# Substitutions in a nanobody against a bacteriocin immunity protein

A histidine, the only one in its chain, sits in a short helix near the N-terminus of a bacteriocin immunity protein from Eubacteriales. That protein, possibly shown as just one domain, is our target, and the binder is a 117-residue nanobody.

Target sequence: MNNSTWKSDPRLHAMDASKIALLASFADELASTPENERMRAFLNLNQKLQKESISFSADEKELLFDVLCESLSPPERQKAEMIRRLAGRLR

Starting nanobody: EVQLVESGGGLVQPGGSLRLSCVGSGRIFSDEINGWYRQAPGQEPEFLARIFDDGTTYYADSVKGRFTISRDLAKSTVYLQMDYLKPEDTAVYYCNAVDLKRHRPAWGQGTQVTVSS

Predicted starting complex, target first:
């Protein structure tokens, strides 16, 4: 996966350095995870994000989700999109 | 503890230029994301510019075209060239680095920039 894509995203420039650090850690964890384990890693990271006290804006959450999905296969991206819709309803 | 150290601040007339330096001795900036922020008294911190580990740059609209971020990897130094300075640019300027291995930002102590006649 190409970490350079998210680094150019305009939504990123407004983020705190701590949020960028967290985004980078999630991206690196997924990139270093074997392909057959990436959906599990994605779910764990999404759960960790929900439990963190760090407040992300709607734009920041969309960027984070897009970055995490870049390493997923097309069927896994479809599952991730379903999870995104459910998370938006549940917060 | 490795710290970032800013320098190059000072008093400058409107329309003038300054170049800020941020030295991160012992850091490998090619593996880090570097940025500049500023804070005026009574204001929230403002993002100014970022340079990514691959060299891609990004600027806040308020400074685009006037400020330029760059770095010298061999010297572990990040620069902010500031041109056409205005009184509203008066602030303490901070550099930061996000170590992509440690996933945590480091900040400098700041350098004062004052733009006044």
């Amino acid at each position: 996966m190409n970490n350079s894509t998210w680094k150019s995203d305009p939504r990123l420039h407004a983020m705190d350095a701590s949020k960028i650090a967290l985004l980078a850690s999630f991206a690196d964890e997924l990139a270093s995870t074997p392909e057959n384990e990436r959906m599990r890693a994605f779910l764990n990271l999404n759960q960790k994000l929900q439990k963190e006290s760090i407040s992300f804006s709607a734009d920041e959450k969309e960027l984070l989700f897009d970055v995490l999905c870049e390493s997923l296969s097309p069927p896994e991206r479809q599952k991730a999109e379903m999870i995104r819709r459910l998370a938006g309803r549940l917060r | 503890e490795v710290q970032l150290v800013e320098s190059g601040g000072g008093l400058v007339q409107p329309g003038g230029s300054l170049r800020l330096s941020c030295v991160g001795s012992g850091r490998i900036f090619s593996d880090e994301i570097n940025g500049w922020y500023r804070q005026a008294p009574g204001q929230e911190p403002e993002f100014l510019a970022r340079i990514f580990d691959d060299g891609t740059t990004y600027y806040a609209d308020s400074v685009k075209g006037r400020f330029t971020i760059s770095r010298d990897l061999a010297k572990s130094t990040v620069y902010l060239q500031m041109d056409y300075l205005k009184p509203e640019d008066t602030a303490v300027y901070y550099c930061n680095a996000v170590d992509l291995k440690r996933h945590r930002p480091a900040w400098g102590q700041g350098t004062q920039v004052t733009v006044s006649s």

All structures and binding effects here are computed, not measured. Residues are numbered sequentially along each chain, without an antibody numbering scheme. Each trial alters the nanobody and is compared with the parent sequence, meaning the best design so far. At the outset, the nanobody has no reliable placement on the target.

## Trial 1: p.His103Ala

Binder His103, in CDR3, has no contacts that can be assigned yet. Trimming it to alanine is predicted to diminish binding. The variant's placement is also uncertain, so the structure offers no explanation, and the starting sequence stays.

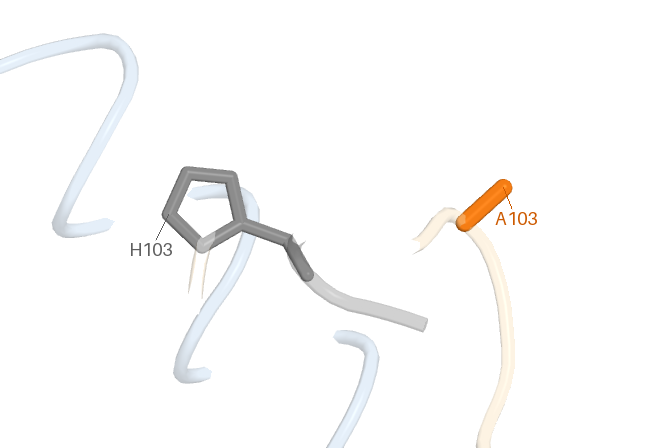
Close-up of p.His103Ala with the old binder laid onto the new pose, old side chain gray and new orange; target residues, blue in these close-ups, are too distant to appear. Each close-up shows one of several predicted models, with close polar atoms joined by dashes; a bond that most other predictions lack is treated as absent in the text.

## Trial 2: p.Phe52Tyr

This substitution adds a hydroxyl to binder Phe52, a CDR2 residue whose partners are likewise unknown. The variant is predicted to bind worse and is dropped. It still lacks a dependable pose, so the loss cannot be traced to a contact.

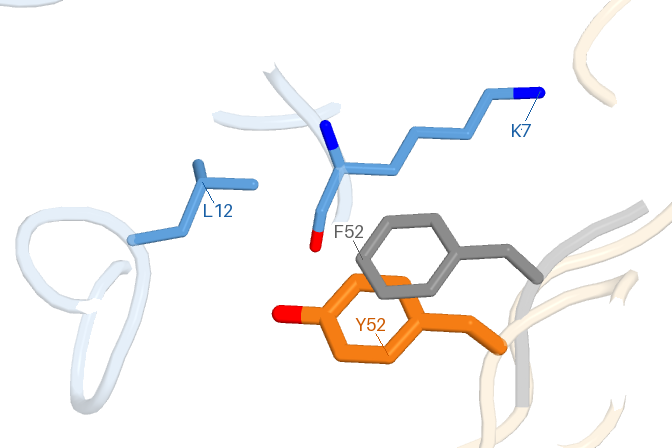
The p.Phe52Tyr substitution beside target Lys7 and Leu12.

## Trial 3: p.Phe52Leu

The same phenylalanine now gives way to leucine, which is predicted to boost binding and is carried forward. A credible pose emerges, with binder Leu52 resting against target Lys7. Since tyrosine fares worse than phenylalanine and leucine better, the position may prefer a greasy side chain less bulky than a ring.

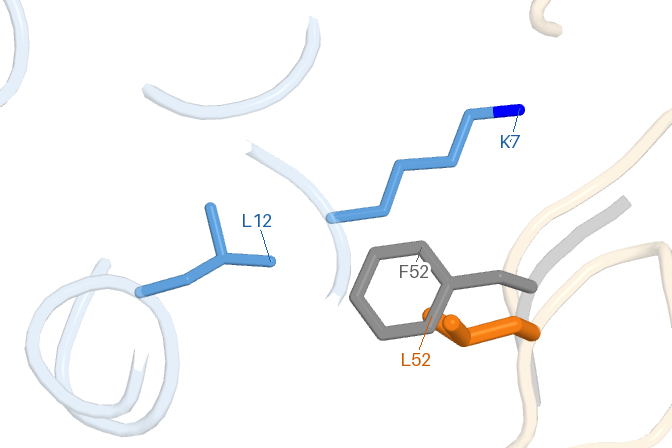
The p.Phe52Leu substitution beside target Lys7 and Leu12.

## Trial 4: p.Asp53Val/p.Pro105Leu

In CDR2, Asp53 forms a salt bridge with target Lys7, while Pro105 in CDR3 lies against target Ala17, Ser18 and Ala21. With both replaced, the nanobody is predicted to bind better, and it becomes the parent sequence.

Val53 now leans on Lys7, and Leu105 covers Ala17 and Ser18. Binder Leu52 moves from Lys7 to target Ser8 and Leu12, and binder Arg50 reaches target Ile20. Binder Tyr37 loses a hydrogen bond to the target's Met15 backbone, and binder Phe47 leaves target His13. Better nonpolar packing may outweigh the lost salt bridge, though neither substitution can be credited alone.

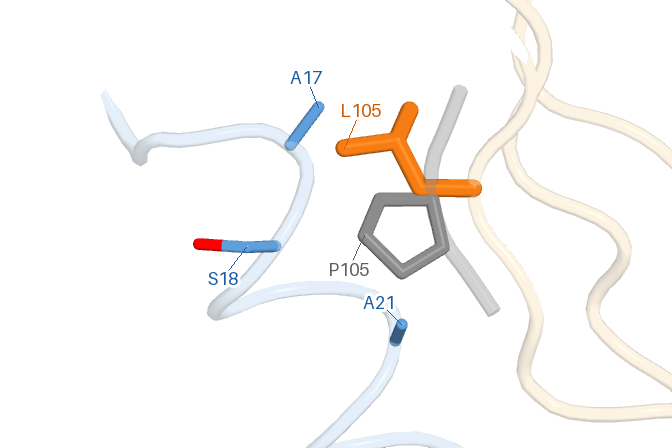
The p.Pro105Leu substitution with target Ala17, Ser18 and Ala21.

## Trial 5: p.Arg50Met/p.Leu100Phe

Arg50 in CDR2 hydrogen-bonds to the backbone of target Leu12, His13 and Met15 and touches Ile20. Leu100 in CDR3 meets target Lys7 and Ala24. Predicted binding falls sharply with this pair, which is discarded along with its now uncertain pose. Methionine cannot donate arginine's hydrogen bonds, and phenylalanine may crowd its neighbours; either could be responsible.

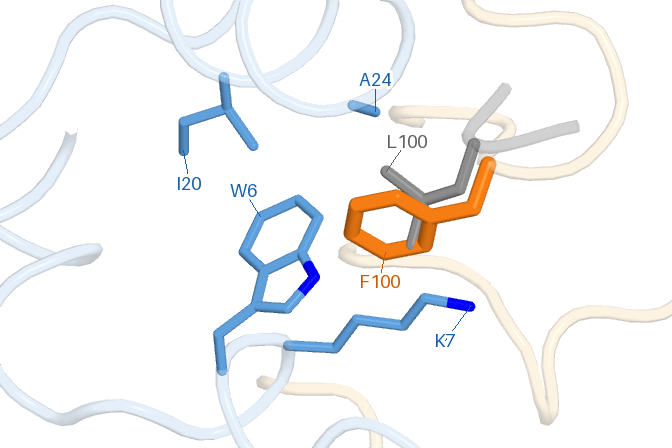
The p.Leu100Phe substitution among target Trp6, Lys7, Ile20 and Ala24.

## Trial 6: p.Tyr58Ser

The ring of Tyr58, in CDR2, lies against target His13. Serine in its place is predicted to boost binding and joins the parent sequence.

Ser58 keeps that contact and adds a hydrogen bond to the histidine. Binder Thr56 also bonds to His13, Leu52 packs against it, and Ile33 meets target Ile20. In exchange, binder Arg50 leaves Ile20, Leu52 leaves target Ser8, and Asp54 loses its hydrogen bond to Ser8. Removing the ring probably lets CDR2 close around the imidazole, which can both donate and accept hydrogen bonds.

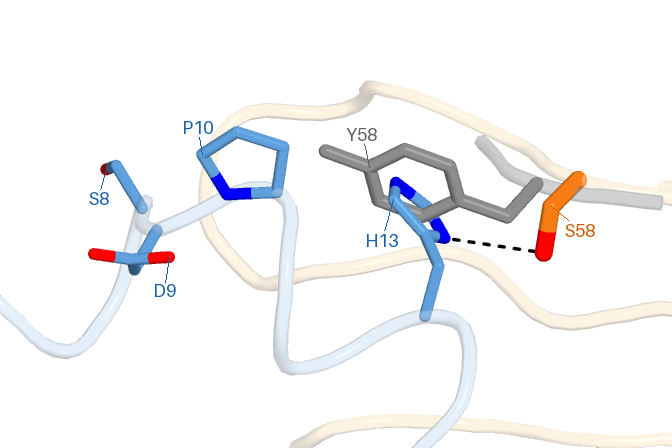
The p.Tyr58Ser substitution with target Ser8, Asp9, Pro10 and His13.

## Trial 7: p.Asp31Glu

Asp31 in CDR1 has no lasting contact with the target. Lengthening it to glutamate leaves predicted binding essentially unchanged, so aspartate stays. Glu31 finds no steady partner either, which probably explains why the extra reach makes so little difference.

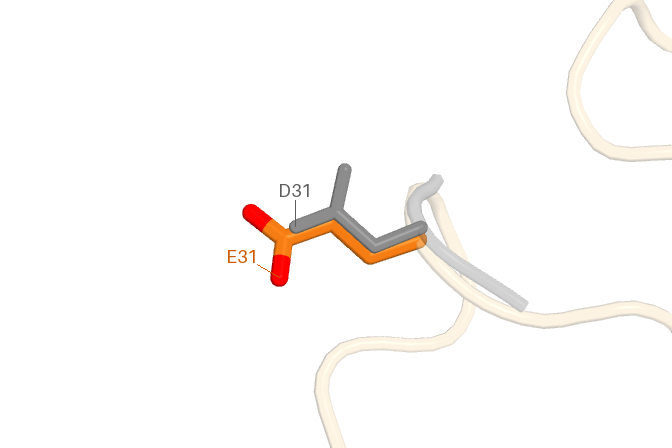
The p.Asp31Glu substitution, with no target residue near enough to draw.

## Trial 8: p.Arg50Gly

Glycine removes the side chain through which binder Arg50 can bond to the backbone of target Leu12, His13 and Met15. This is predicted to diminish binding severely and is rejected. No trustworthy pose remains. Here position 50 is isolated, and the likely lesson is that its guanidinium anchors the nanobody on carbonyl oxygens exposed at the end of a short target helix.

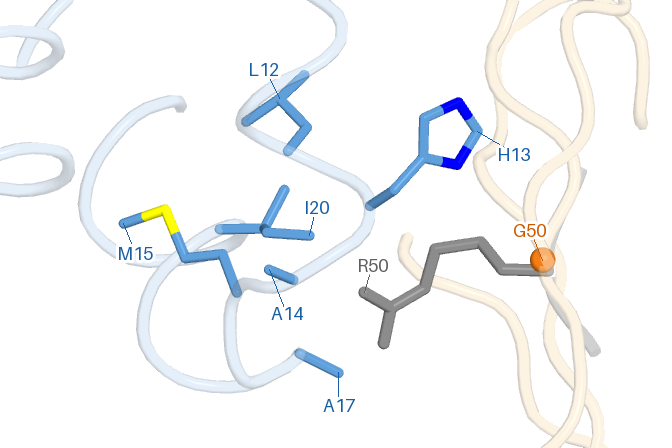
The p.Arg50Gly substitution facing target Leu12 through Met15, Ala17 and Ile20.

## Trial 9: p.Leu52Ala/p.Asp54Gln/p.Leu100Glu

Binder Leu52 touches target Leu12 and His13, Asp54 touches Ser8, and Leu100 lies against Trp6, Lys7 and Ala24. The triple variant is predicted to bind far worse, so the parent sequence stands. Its placement becomes unreliable. Shrinking one leucine and replacing the other with a charge plausibly strips away hydrophobic contact, but the three effects cannot be separated.

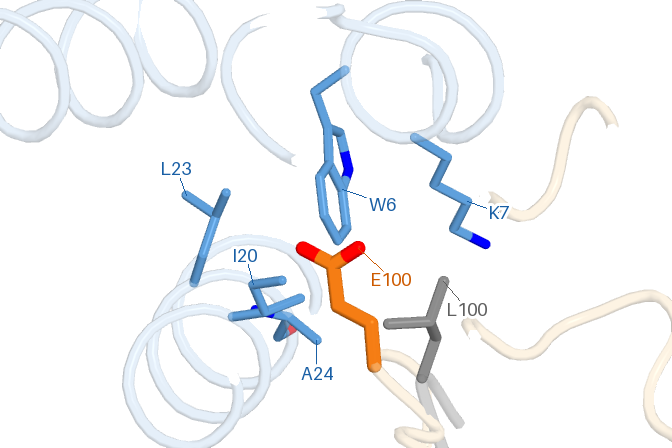
The p.Leu100Glu substitution, laid onto the parent's pose, near target Trp6, Lys7, Ile20, Leu23 and Ala24.

## Trial 10: p.Ser30Asp/p.Glu32Val/p.His103Ala

Neither Ser30 nor Glu32 in CDR1 holds a steady contact. Binder His103 rests on target Ala24, Ser25 and Asp28 and hydrogen-bonds to the last. Together the substitutions are predicted to boost binding, and all three are kept.

Asp30 and Val32 make no steady contact, but the binder's Asp31 between them gains a salt bridge to target Lys7. Ala103 retains Ala24 and Ser25, while binder Val53 leaves Lys7 and Leu100 leaves target Trp6. The CDR1 changes may reposition Asp31. Alanine at 103 was unfavorable alone in the starting sequence, so either the background matters or its companions supply the gain.

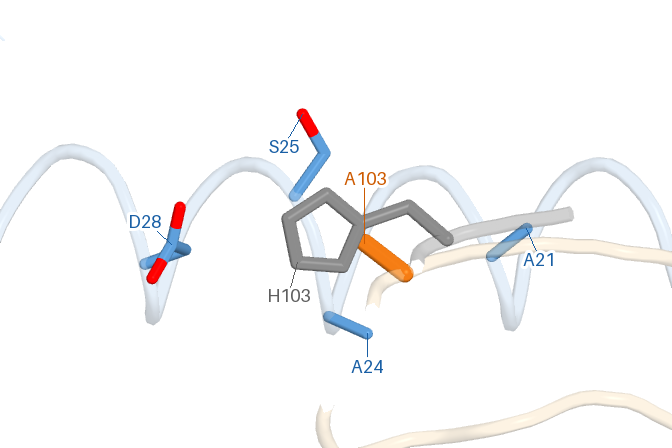
The p.His103Ala substitution with target Ala21, Ala24, Ser25 and Asp28.

## Trial 11: p.Asn34Trp

Asn34 is another CDR1 residue without a regular target partner. With tryptophan there, binding is predicted to stay about level, and the substitution is not adopted. Even this large ring makes no persistent contact, suggesting that the position contributes little to the interface.

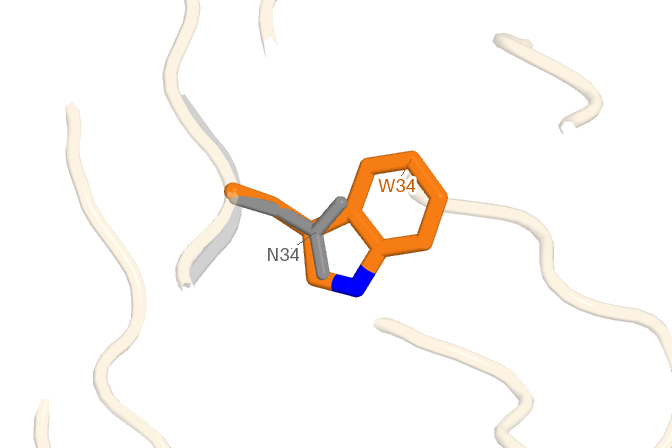
The p.Asn34Trp substitution, with no target residue close enough to show.

## Trial 12: p.Ser58Asn/p.Val98Trp/p.Leu105Thr

Binder Ser58 touches and hydrogen-bonds to target His13. In CDR3, Val98 sits against target Ala17, Ile20 and Ala21, and Leu105 against Ala17 and Ser18. The combination is predicted to diminish binding greatly and is set aside. The pose is no longer well defined. Tryptophan may be too large for the valine's place against the helix, although the other substitutions could contribute.

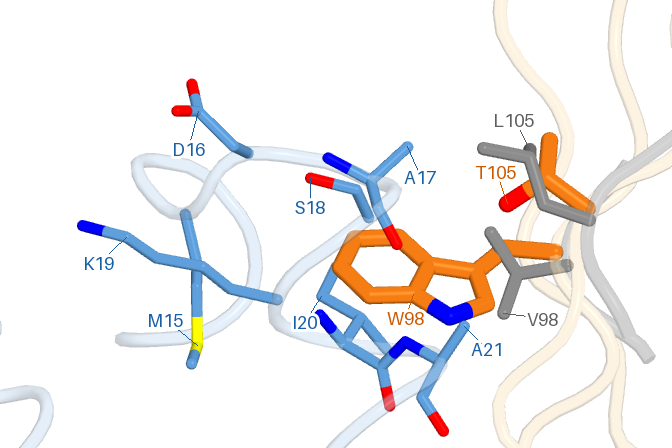
The p.Val98Trp/p.Leu105Thr substitutions, laid onto the parent's pose, beside target Met15 through Ala21.

## Trial 13: p.Asn34Trp/p.Ser58Tyr/p.Leu105Glu

Binder Asn34 has no steady partner, Ser58 bonds to target His13, and Leu105 covers target Ala17 and Ser18. This variant is predicted to bind much worse and is not retained.

Trp34 remains unengaged, and Glu105 keeps the leucine's neighbours. Tyr58 touches His13 without a hydrogen bond, binder Thr56 loses its own bond to His13, and binder Leu52 leaves target Leu12. Because p.Asn34Trp was neutral alone, suspicion falls on the disrupted histidine contacts and on a charge placed against a largely nonpolar patch.

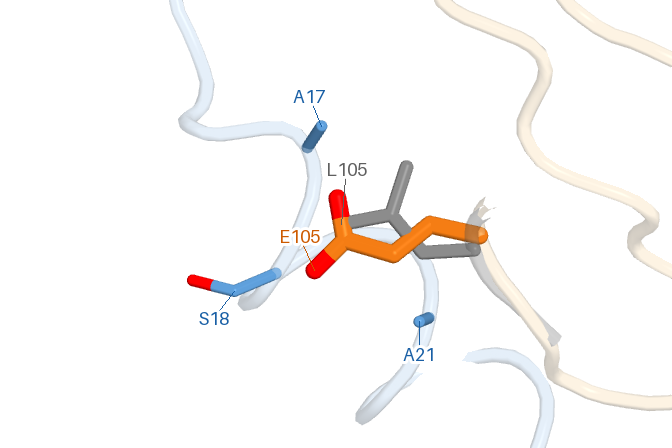
The p.Leu105Glu substitution with target Ala17, Ser18 and Ala21.

## Trial 14: p.Leu105Val

Binder Leu105, on target Ala17 and Ser18, is shortened to valine. The prediction shows no appreciable change in binding, and leucine stays. Val105 keeps only Ala17, while binder Leu100 regains target Ala24. Either branched hydrophobic residue seems adequate here.

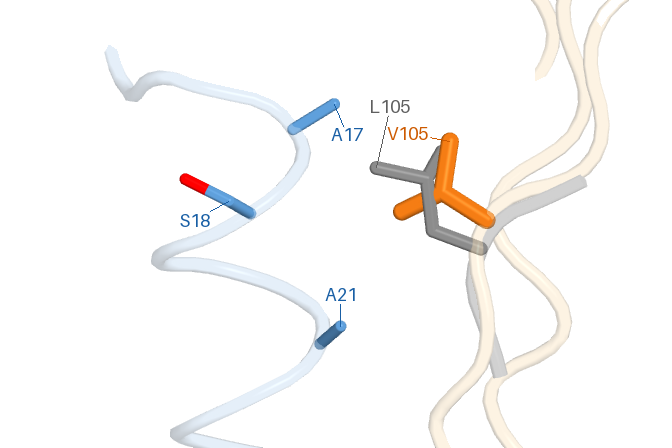
The p.Leu105Val substitution with target Ala17, Ser18 and Ala21.

## Trial 15: p.Arg50Tyr/p.Val98Asp/p.Leu105Met

These substitutions replace binder Arg50, bonded to the target backbone, Val98, against target Ala17, Ile20 and Ala21, and Leu105, against Ala17 and Ser18. A steep drop in binding is predicted, leaving the parent sequence in place. The variant cannot be positioned with confidence. Losing arginine could suffice, as the glycine variant suggests, and burying aspartate against nonpolar residues would probably add to the cost.

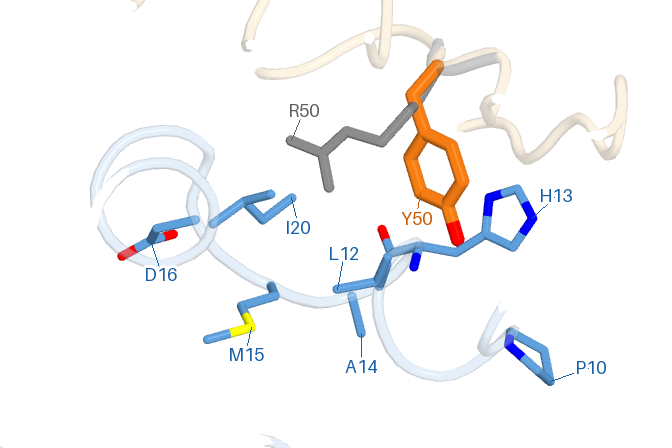
The p.Arg50Tyr substitution, laid onto the parent's pose, near target Pro10, Leu12 through Asp16 and Ile20.

## Trial 16: p.Asn96Leu

Asn96 in CDR3 only grazes target Ala17. Leucine is predicted to diminish binding and is not carried forward. It makes equally marginal contact, although binder Leu105 gains target Ala21. These contacts do not account for the loss.

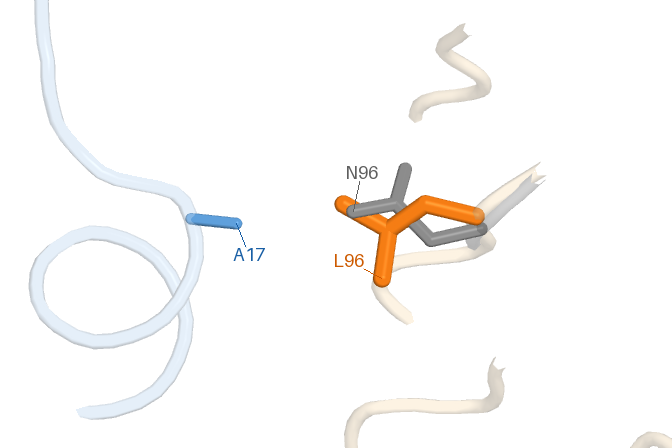
The p.Asn96Leu substitution beside target Ala17.

## Trial 17: p.Ala103Trp

Binder Ala103 lies against target Ala24 and Ser25. With tryptophan instead, the nanobody is predicted to bind worse, so alanine remains. Trp103 extends to target Asp28, and binder Leu100 picks up target Trp6 and Ala24. The added contacts leave the decline unexplained, a reminder that touching more surface need not mean a better fit.

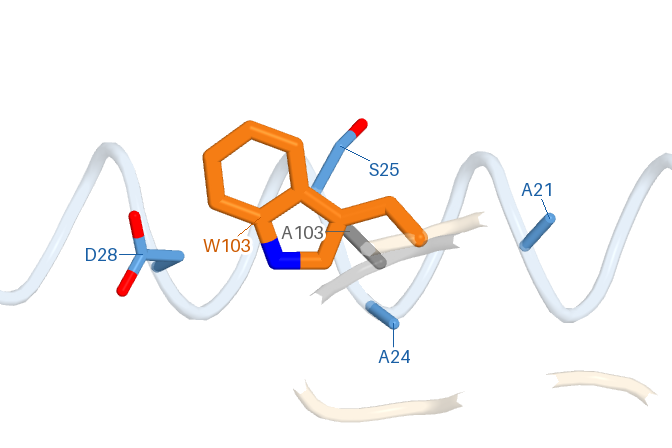
The p.Ala103Trp substitution with target Ala21, Ala24, Ser25 and Asp28.

## The resulting nanobody

The best design comes from trial 10 and carries p.Ser30Asp/p.Glu32Val/p.Phe52Leu/p.Asp53Val/p.Tyr58Ser/p.His103Ala/p.Pro105Leu. It is predicted to bind far better than the starting nanobody, with moderate confidence in the modelled interface.

Final sequence: EVQLVESGGGLVQPGGSLRLSCVGSGRIFDDVINGWYRQAPGQEPEFLARILVDGTTSYADSVKGRFTISRDLAKSTVYLQMDYLKPEDTAVYYCNAVDLKRARLAWGQGTQVTVSS

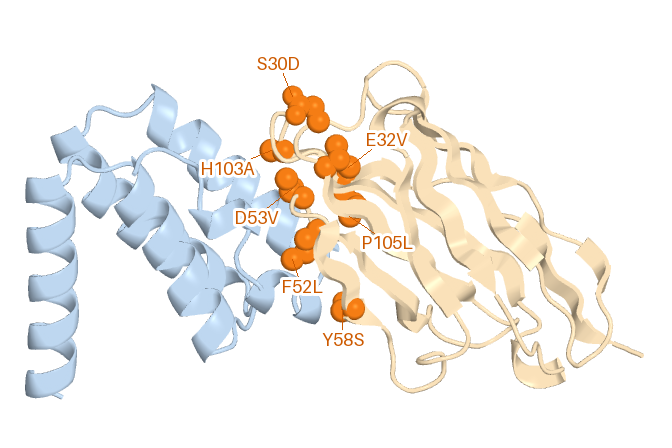
The whole final complex, target pale blue and binder pale orange, with side chains that differ from the start as orange spheres.

## What this target wants from a binder

The predictions favor a CDR2 built around target His13. Binder Arg50 bonds to the backbone of target Leu12, His13 and Met15, and every variant lacking it fares far worse. Small hydroxyl side chains at binder positions 56 and 58 engage the imidazole, while leucine at 52 packs against it and Leu12.

Along the adjoining target helix, modest nonpolar side chains are favored: binder Ile33 on Ile20, Val98 on Ala17, Ile20 and Ala21, leucine or valine at 105 on Ala17, and Ala103 on Ala24 and Ser25. Target Lys7 takes a salt bridge from binder Asp31 and packing from Leu100.

The predictions argue against replacing Arg50, against aromatic rings at binder positions 52 and 58, and against tryptophan at 103 or leucine at 96. Acidic residues at 98, 100 or 105 and large rings at 98 or 100 also look unfavorable, though they appear only alongside other substitutions.